# Binding an aromatic, charged surface on a Fusobacterium regulator

The site on this helix-turn-helix transcriptional regulator from Fusobacterium posed a mixed chemical problem. Phenylalanines and aliphatic side chains lay among acidic and basic residues, so a binder had to cover oily surface while accommodating charges that are costly to remove from water.

Target sequence: MPVKKLSIVLKELRESRGLTIKKLAELTGLGNGTIGDMETGKSHGSRKSLGKIAKVLNLTPEERNLLDSAFLGREVISSDDPRVTNLNKRERLQHDDFMRDALLFFQDEKVSDEDKQKLFDSLQEAFFTIKLANKRKK

Starting binder sequence: SEEEEEEIIRKIDNKVDRLIYLFDKAFDLIEEYREENLSEEEREKIKEKIEEIAKEIFRLINEIQELLEELKEAQQ

Modelled complex:
């Protein structure tokens, strides 16, 4: 299943907010050339530039997942783990940030897909273990 | 015991905090490595820093995996 190109996703998200490239550049502090190059496919962007764009556009978790998937070139699917549905908005953003950073870090590592899945499963379990313990304190 | 479980969870929490910090550091260095006007010496130095951080990240993940196993045993 092909993932949407970053250029297409970024343009759609920007236009959905009624923003020009110039206005988005102004709000994010990125240059007009930077955003334009990303929307034409000349630049891949960076983790930091995507973060600034996501914040300015006030992306929902679903919209952020679309952007991240396009950046990584692979689907970033929300976990099938039923515990995700019990997270509030802040916790969901923390979860998604943590897992996104792990995915991004391991995209270039020489590790089998099976071993990557084991690593991600362990990180997911660790996250929820910590959150469950914090709820019990109250 | 509950005391044993709480100590294991605290260790996991601390290691996850450090892991988040190391991801951020690694991404900063990776971005720096991609700059066009680096000397060969500067590029090699950054590469070495990235490799050190990667080793620590893998070590932390292994330690978290072991702590999760210990937690399962403590909960039985």
């Amino acid at each position: 299943m092909p993932v949407k190109k970053l250029s297409i996703v970024l343009k759609e998200l920007r236009e959905s907010r009624g923003l020009t490239i110039k206005k988005l550049a102004e709000l994010t502090g990125l240059g007009n050339g930077t955003i334009g190059d990303m929307e034409t496919g000349k630049s891949h962007g960076s983790r930091k530039s995507l973060g600034k764009i996501a914040k300015v556009l006030n992306l929902t978790p679903e919209e952020r997942n679309l952007l991240d998937s396009a950046f990584l070139g692979r689907e970033v699917i929300s976990s099938d783990d039923p515990r995700v549905t019990n997270l509030n908005k802040r916790e969901r953003l923390q979860h998604d940030d943590f897992m996104r950073d792990a995915l991004l870090f391991f995209q270039d590592e020489k590790v089998s897909d099976e071993d990557k899945q084991k690593l991600f499963d362990s990180l997911q379990e660790a996250f929820f273990t910590i959150k469950l313990a914090n709820k019990r304190k109250k | 015991s509950e005391e044993e479980e709480e100590e294991i969870i605290r260790k996991i929490d601390n290691k996850v905090d450090r892991l988040i910090y190391l991801f951020d550091k690694a991404f900063d260095l990776i971005e720096e490595y991609r700059e066009e006007n680096l000397s060969e010496e500067e590029r090699e130095k950054i590469k070495e820093k990235i490799e050190e951080i990667a080793k620590e990240i893998f070590r932390l993940i292994n330690e978290i995996q072991e702590l999760l196993e210990e937690l399962k045993e403590a909960q039985q």

All structures, and the effect of every edit, came from computation rather than measurement.

The 76-residue minibinder met the target with two helices. Helix 1 ran from target A133 and I130, past F98 and F105, to R47 and K48. Helix 2 lay against target F105, F106, L119 and S122. Each new design was compared with the working design, the best one up to that point.

## L19A+E31V

The calculation strongly disfavored L19A+E31V. In helix 1, L19 had rested on target F98, and E31 had hydrogen-bonded to target S46. The edits shortened a hydrophobic side chain and removed a polar one, but the binder could not be placed reliably, so neither could be singled out.

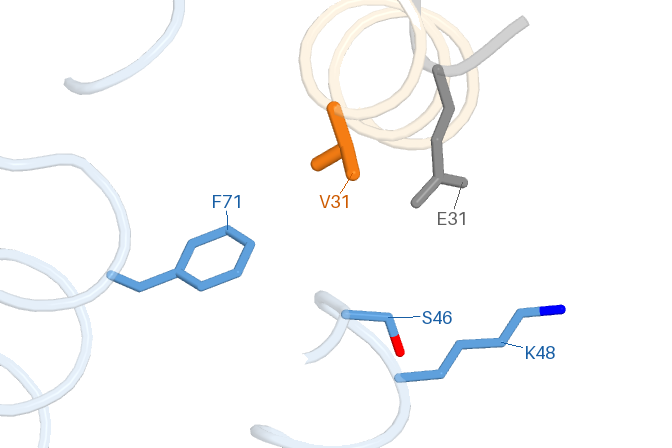
E31V is shown with target S46, K48 and F71, with the old side chain gray, the new one orange and target residues blue. Throughout, dashed lines are the polar contacts of just the one model drawn; only those that persist from model to model count as bonds in the text.

## E31I

E31I alone was expected to hurt. Isoleucine gave up the hydrogen bond to target S46 and lay against target H44 and F71 instead, while binder F58 gained contact with target F105. The added nonpolar contact apparently did not repay the loss of the glutamate.

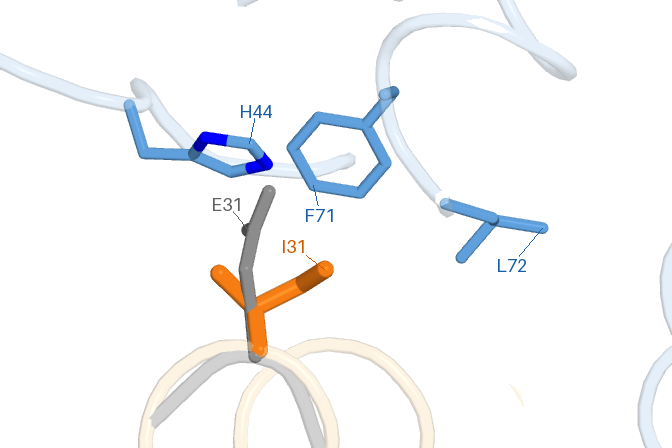
E31I appears with target H44, F71 and L72, with the old binder laid onto the new pose.

## L19I+F27M

For L19I+F27M, the predicted effect was large and negative. I19 only grazed target F98 and L123. M27 kept the phenylalanine's contacts with target R47, L104 and F105 but lost D101, and binder I9 left target T129. Both edits preserved hydrophobicity, which suggested that shape mattered along helix 1.

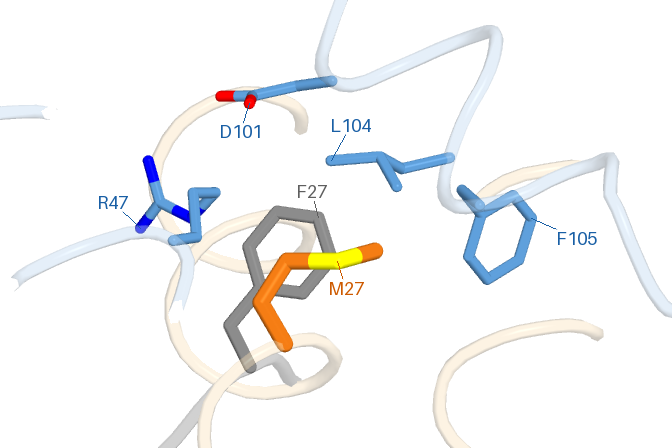
F27M is shown among target R47, D101, L104 and F105.

## F27W

The F27W design was expected to be a weaker binder. Tryptophan retained target R47 and L104 but lost D101 and F105. Binder L19 also left target F98, and binder E31 traded its hydrogen bond with target S46 for one to the backbone of R47. The larger ring may have shifted the helix.

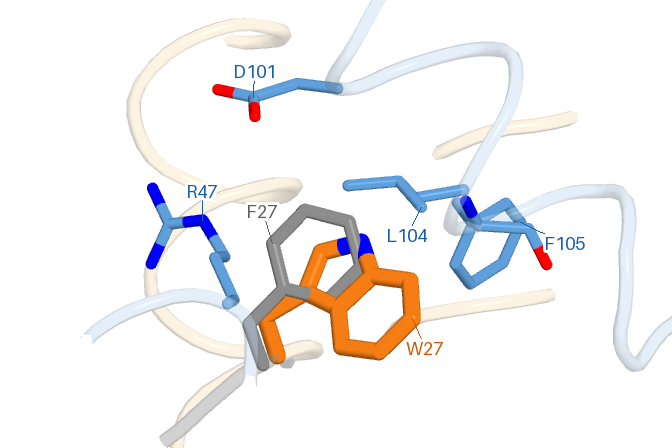
F27W is drawn beside target R47, D101, L104 and F105.

## A26Y

A26Y was favored by the calculation and entered the working design. On helix 1, alanine had touched only target F105. Tyrosine kept that contact, reached target D108 and E109, and hydrogen-bonded to E109. A ring tipped with a hydroxyl plausibly suited this boundary between aromatic and acidic surface. Elsewhere, binder L19, F23 and A54 gained contacts, although F58 lost target F106.

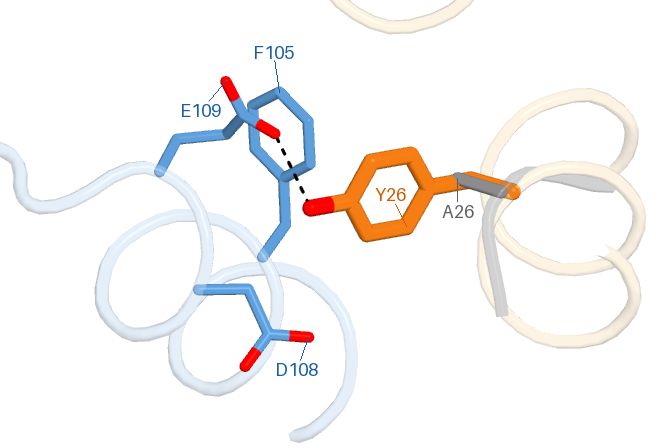
A26Y is shown with target F105, D108 and E109.

## E31D+I53T

E31D+I53T left the prediction essentially unchanged and was not kept. E31 by then only brushed target S46 and R47, and aspartate was similarly loose near target S46 and K48. Position 53, on helix 2, had no consistent target contact with either side chain.

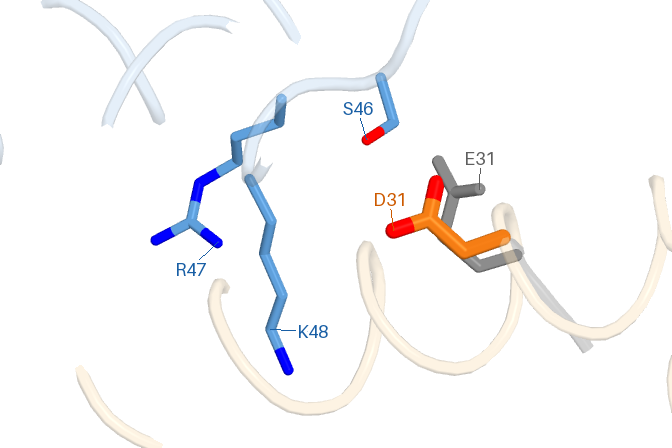
E31D appears near target S46, R47 and K48.

## F27D+I57Y

F27D+I57Y was expected to hurt greatly, and no reliable complex emerged. Both original side chains had touched target F105, one from each helix. A carboxylate near target D101 could have been repelled, and tyrosine could have crowded F105, but these remained conjectures.

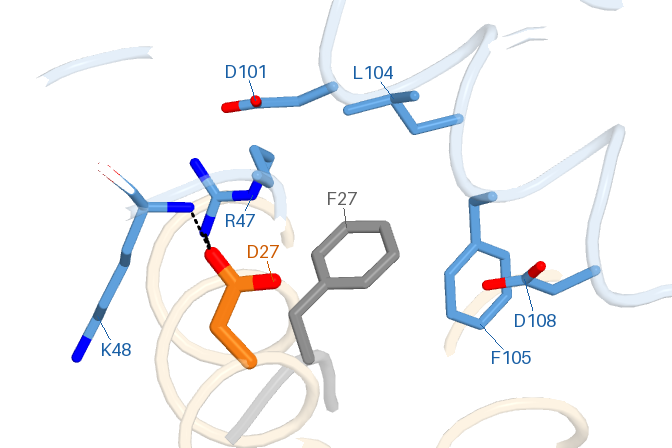
F27D is drawn with target R47, K48, D101, L104, F105 and D108.

## D24S+K25R

The calculation was indifferent to D24S+K25R, so the working design stood. Serine dropped the salt bridge from D24 to target R47, while neither side chain at position 25 engaged the target. That bridge seemed to contribute little, as is common for ion pairs exposed to water.

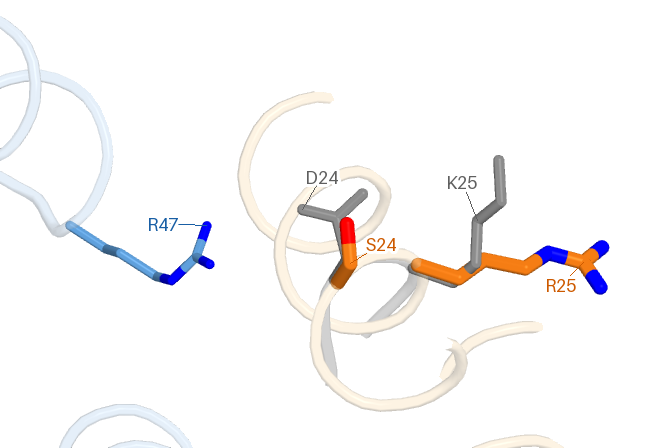
D24S and K25R are shown with target R47.

## F58W+Q65E

The predicted effect of F58W+Q65E was positive, and both helix 2 edits were carried forward. Tryptophan kept target F105, E109 and V111, added F106 and L119, and hydrogen-bonded to E109. Binder Y26 switched its hydrogen bond to target D108. E65 bonded to target S122 just as glutamine had. The contacts pointed to the broad indole and its NH donor, although the edits were not separated.

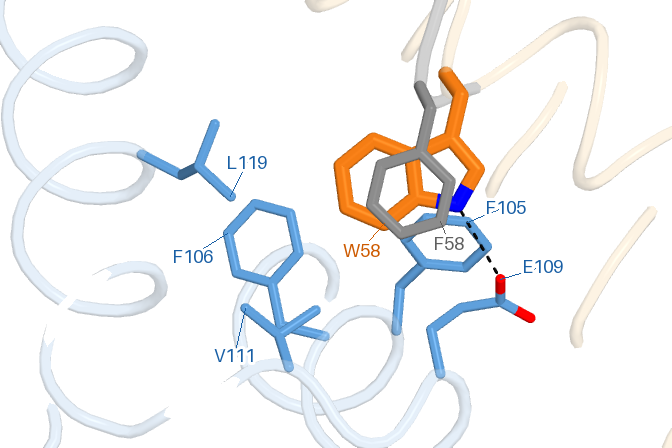
F58W is shown among target F105, F106, E109, V111 and L119.

## E31F+I61V

E31F+I61V came out about even with the working design and was set aside. F31 lay against target K48, as glutamate had. On helix 2, valine lost the contact between I61 and target F106 and only skimmed target L119, with no evident net cost for the pair.

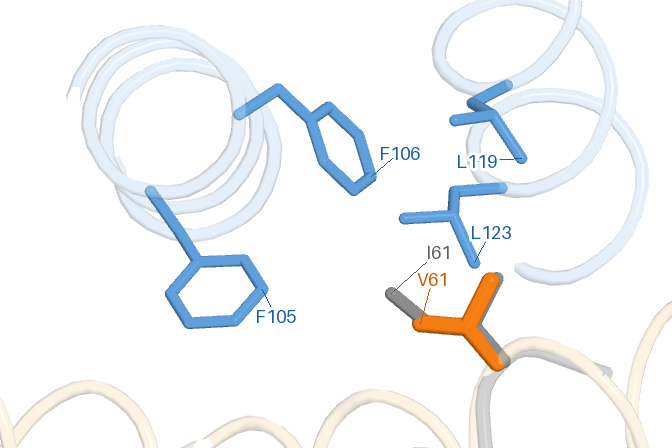
I61V appears with target F105, F106, L119 and L123.

## K72A

The calculation disfavored K72A. Near the end of helix 2, lysine had made only marginal contact with target E125, and alanine had no stable partner. The contacts did not readily explain the result, though a longer-range attraction to the glutamate may have been lost.

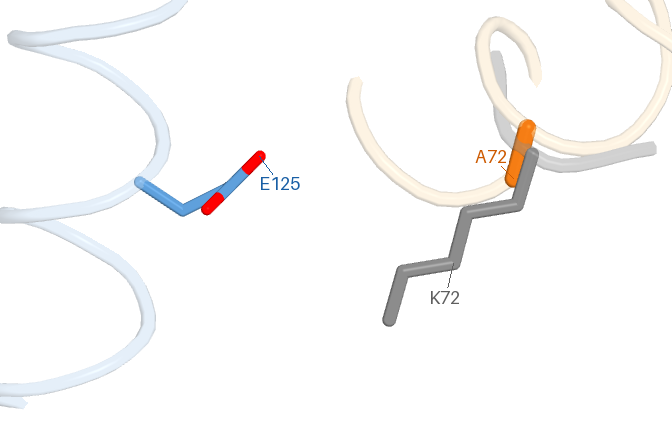
K72A is drawn beside target E125.

## I30V+I61M

I30V+I61M was expected to give a weaker binder. Position 30 stayed at the fringe of target D108. Methionine reached target F105 and L123 as well as F106, but binder W58 lost target F106, E65 lost its hydrogen bond to target S122, and E31 left target K48. The longer side chain may have gained its contacts at its neighbors' expense.

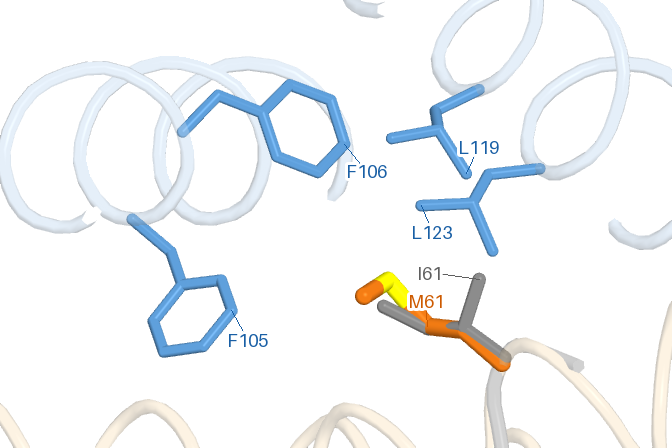
I61M is shown with target F105, F106, L119 and L123.

## I30W+A54Y

I30W+A54Y had a negative predicted effect. W30 found no lasting contact. Y54, on helix 2, kept alanine's contact with target F105 and hydrogen-bonded to target E109, but the bonds from W58 to target E109 and from Y26 to target D108 disappeared. Another large donor possibly competed for an acidic edge that was already served. A salt bridge from binder D28 to target K48 did not make up the difference.

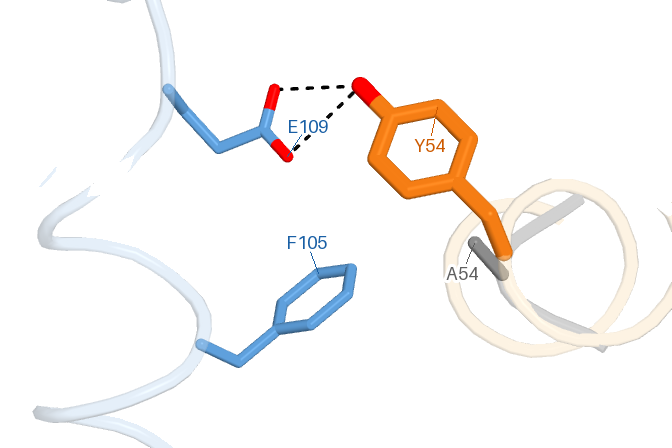
A54Y appears beside target F105 and E109.

## I61V

On its own, I61V was expected to hurt. Valine again lost target F106 and scarcely reached L119, although binder D28 gained a salt bridge to target K48. The shorter side chain probably left this hydrophobic patch underfilled. E31F may have offset that cost in the earlier pairing, but the contacts did not show how.

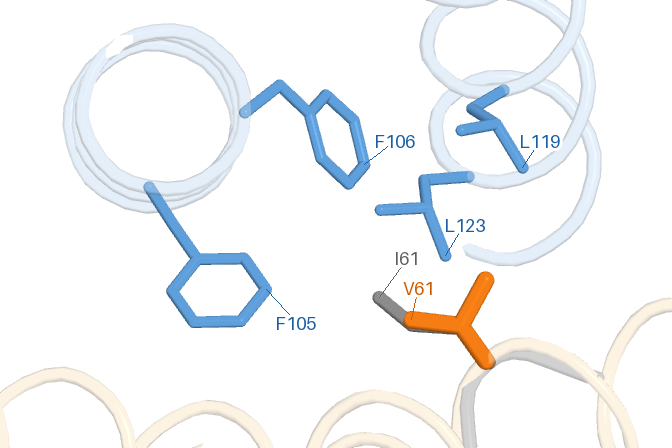
I61V is drawn among target F105, F106, L119 and L123.

## F27L+W58F

F27L+W58F was predicted to be roughly neutral and was not adopted. Leucine held target R47, D101 and L104 but lost F105. F58 gave up target F106, L119 and the hydrogen bond to E109, which binder Y26 took over in place of D108. This result cautioned against crediting tryptophan alone for the earlier gain.

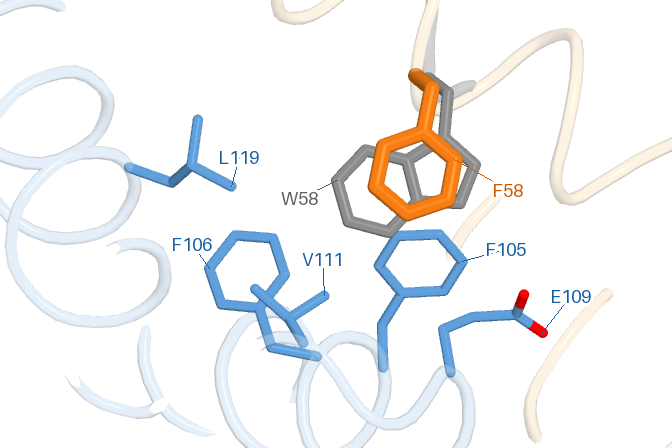
W58F is shown with target F105, F106, E109, V111 and L119.

## I20M+F23K

The I20M+F23K design was expected to be a stronger binder and became the working design. On helix 1, methionine kept target F98 and extended to Q94 and F127. F23 had covered target F98, D101, A102 and F105, whereas lysine formed salt bridges with target D97 and D101.

There were apparent costs: K23 sat near the positive target R47, and binder D24 lost its bridge to that arginine and lay near the negative target D97. Wider packing, pairing with the aspartates, or both presumably outweighed them.

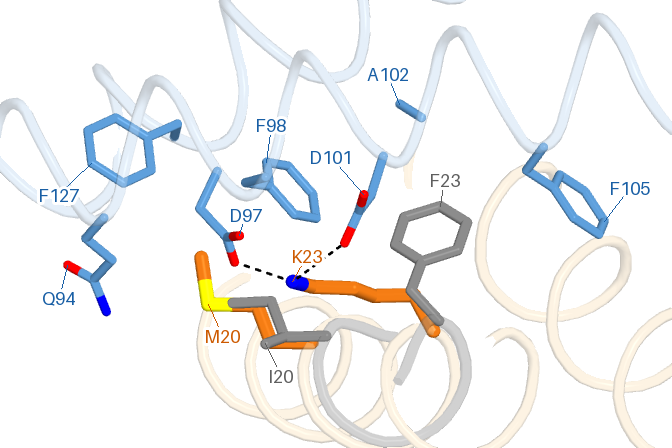
I20M and F23K appear with target Q94, D97, F98, D101, A102, F105 and F127.

## E31D+E65Q

E31D+E65Q made no appreciable difference to the calculation and was not retained. Aspartate loosened the contact with target K48, and glutamine preserved the hydrogen bond to target S122. A charge at position 65 therefore seemed unnecessary.

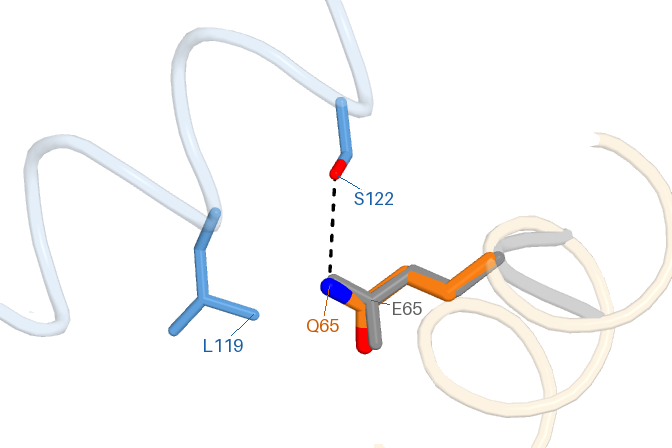
E65Q is drawn with target L119 and S122.

## I20M+F23K+A26Y+F58W+Q65E

The best design overall carried I20M+F23K+A26Y+F58W+Q65E. It was strongly favored over the start, and its interface was predicted with confidence.

Final binder sequence: SEEEEEEIIRKIDNKVDRLMYLKDKYFDLIEEYREENLSEEEREKIKEKIEEIAKEIWRLINEIEELLEELKEAQQ

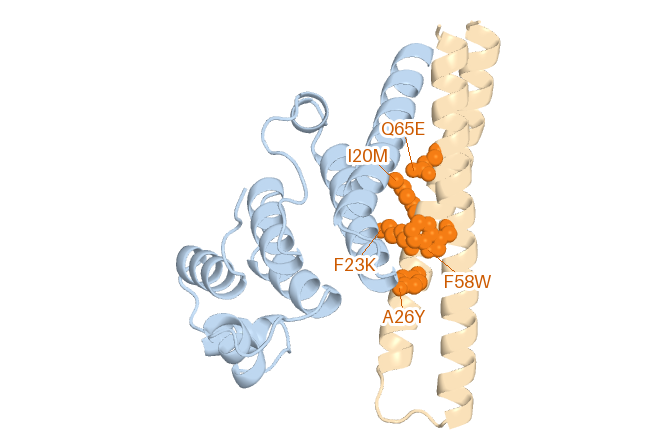
The whole final complex is shown with the target pale blue, the binder pale orange and the side chains that differ from the start as orange spheres.

The predictions favored hydrophobic coverage with polar groups placed at the target's acidic edges. The clearest single gain was tyrosine at binder position 26, spanning target F105 and D108 or E109. Position 58 suited an aromatic ring, and position 65 a hydrogen-bond partner for target S122, either glutamate or glutamine. Methionine at 20 and lysine at 23 were favored together, facing target F98 and F127 and the D97 and D101 pair, respectively. Isoleucine fitted best at 61, against target F106, while position 27 accepted phenylalanine or, alongside W58F, leucine. Binder I9, I12, V16 and L68 added packing but were never varied.

The calculation argued against tryptophan at 27, isoleucine at 31, valine alone at 61 and alanine at 72. Paired edits also cast doubt on replacing L19, putting aspartate or methionine at 27, and adding bulk at 54, 57 or 61. New contacts around target F105 were a poor guide by themselves, since they could come at the expense of neighboring packing and hydrogen bonds.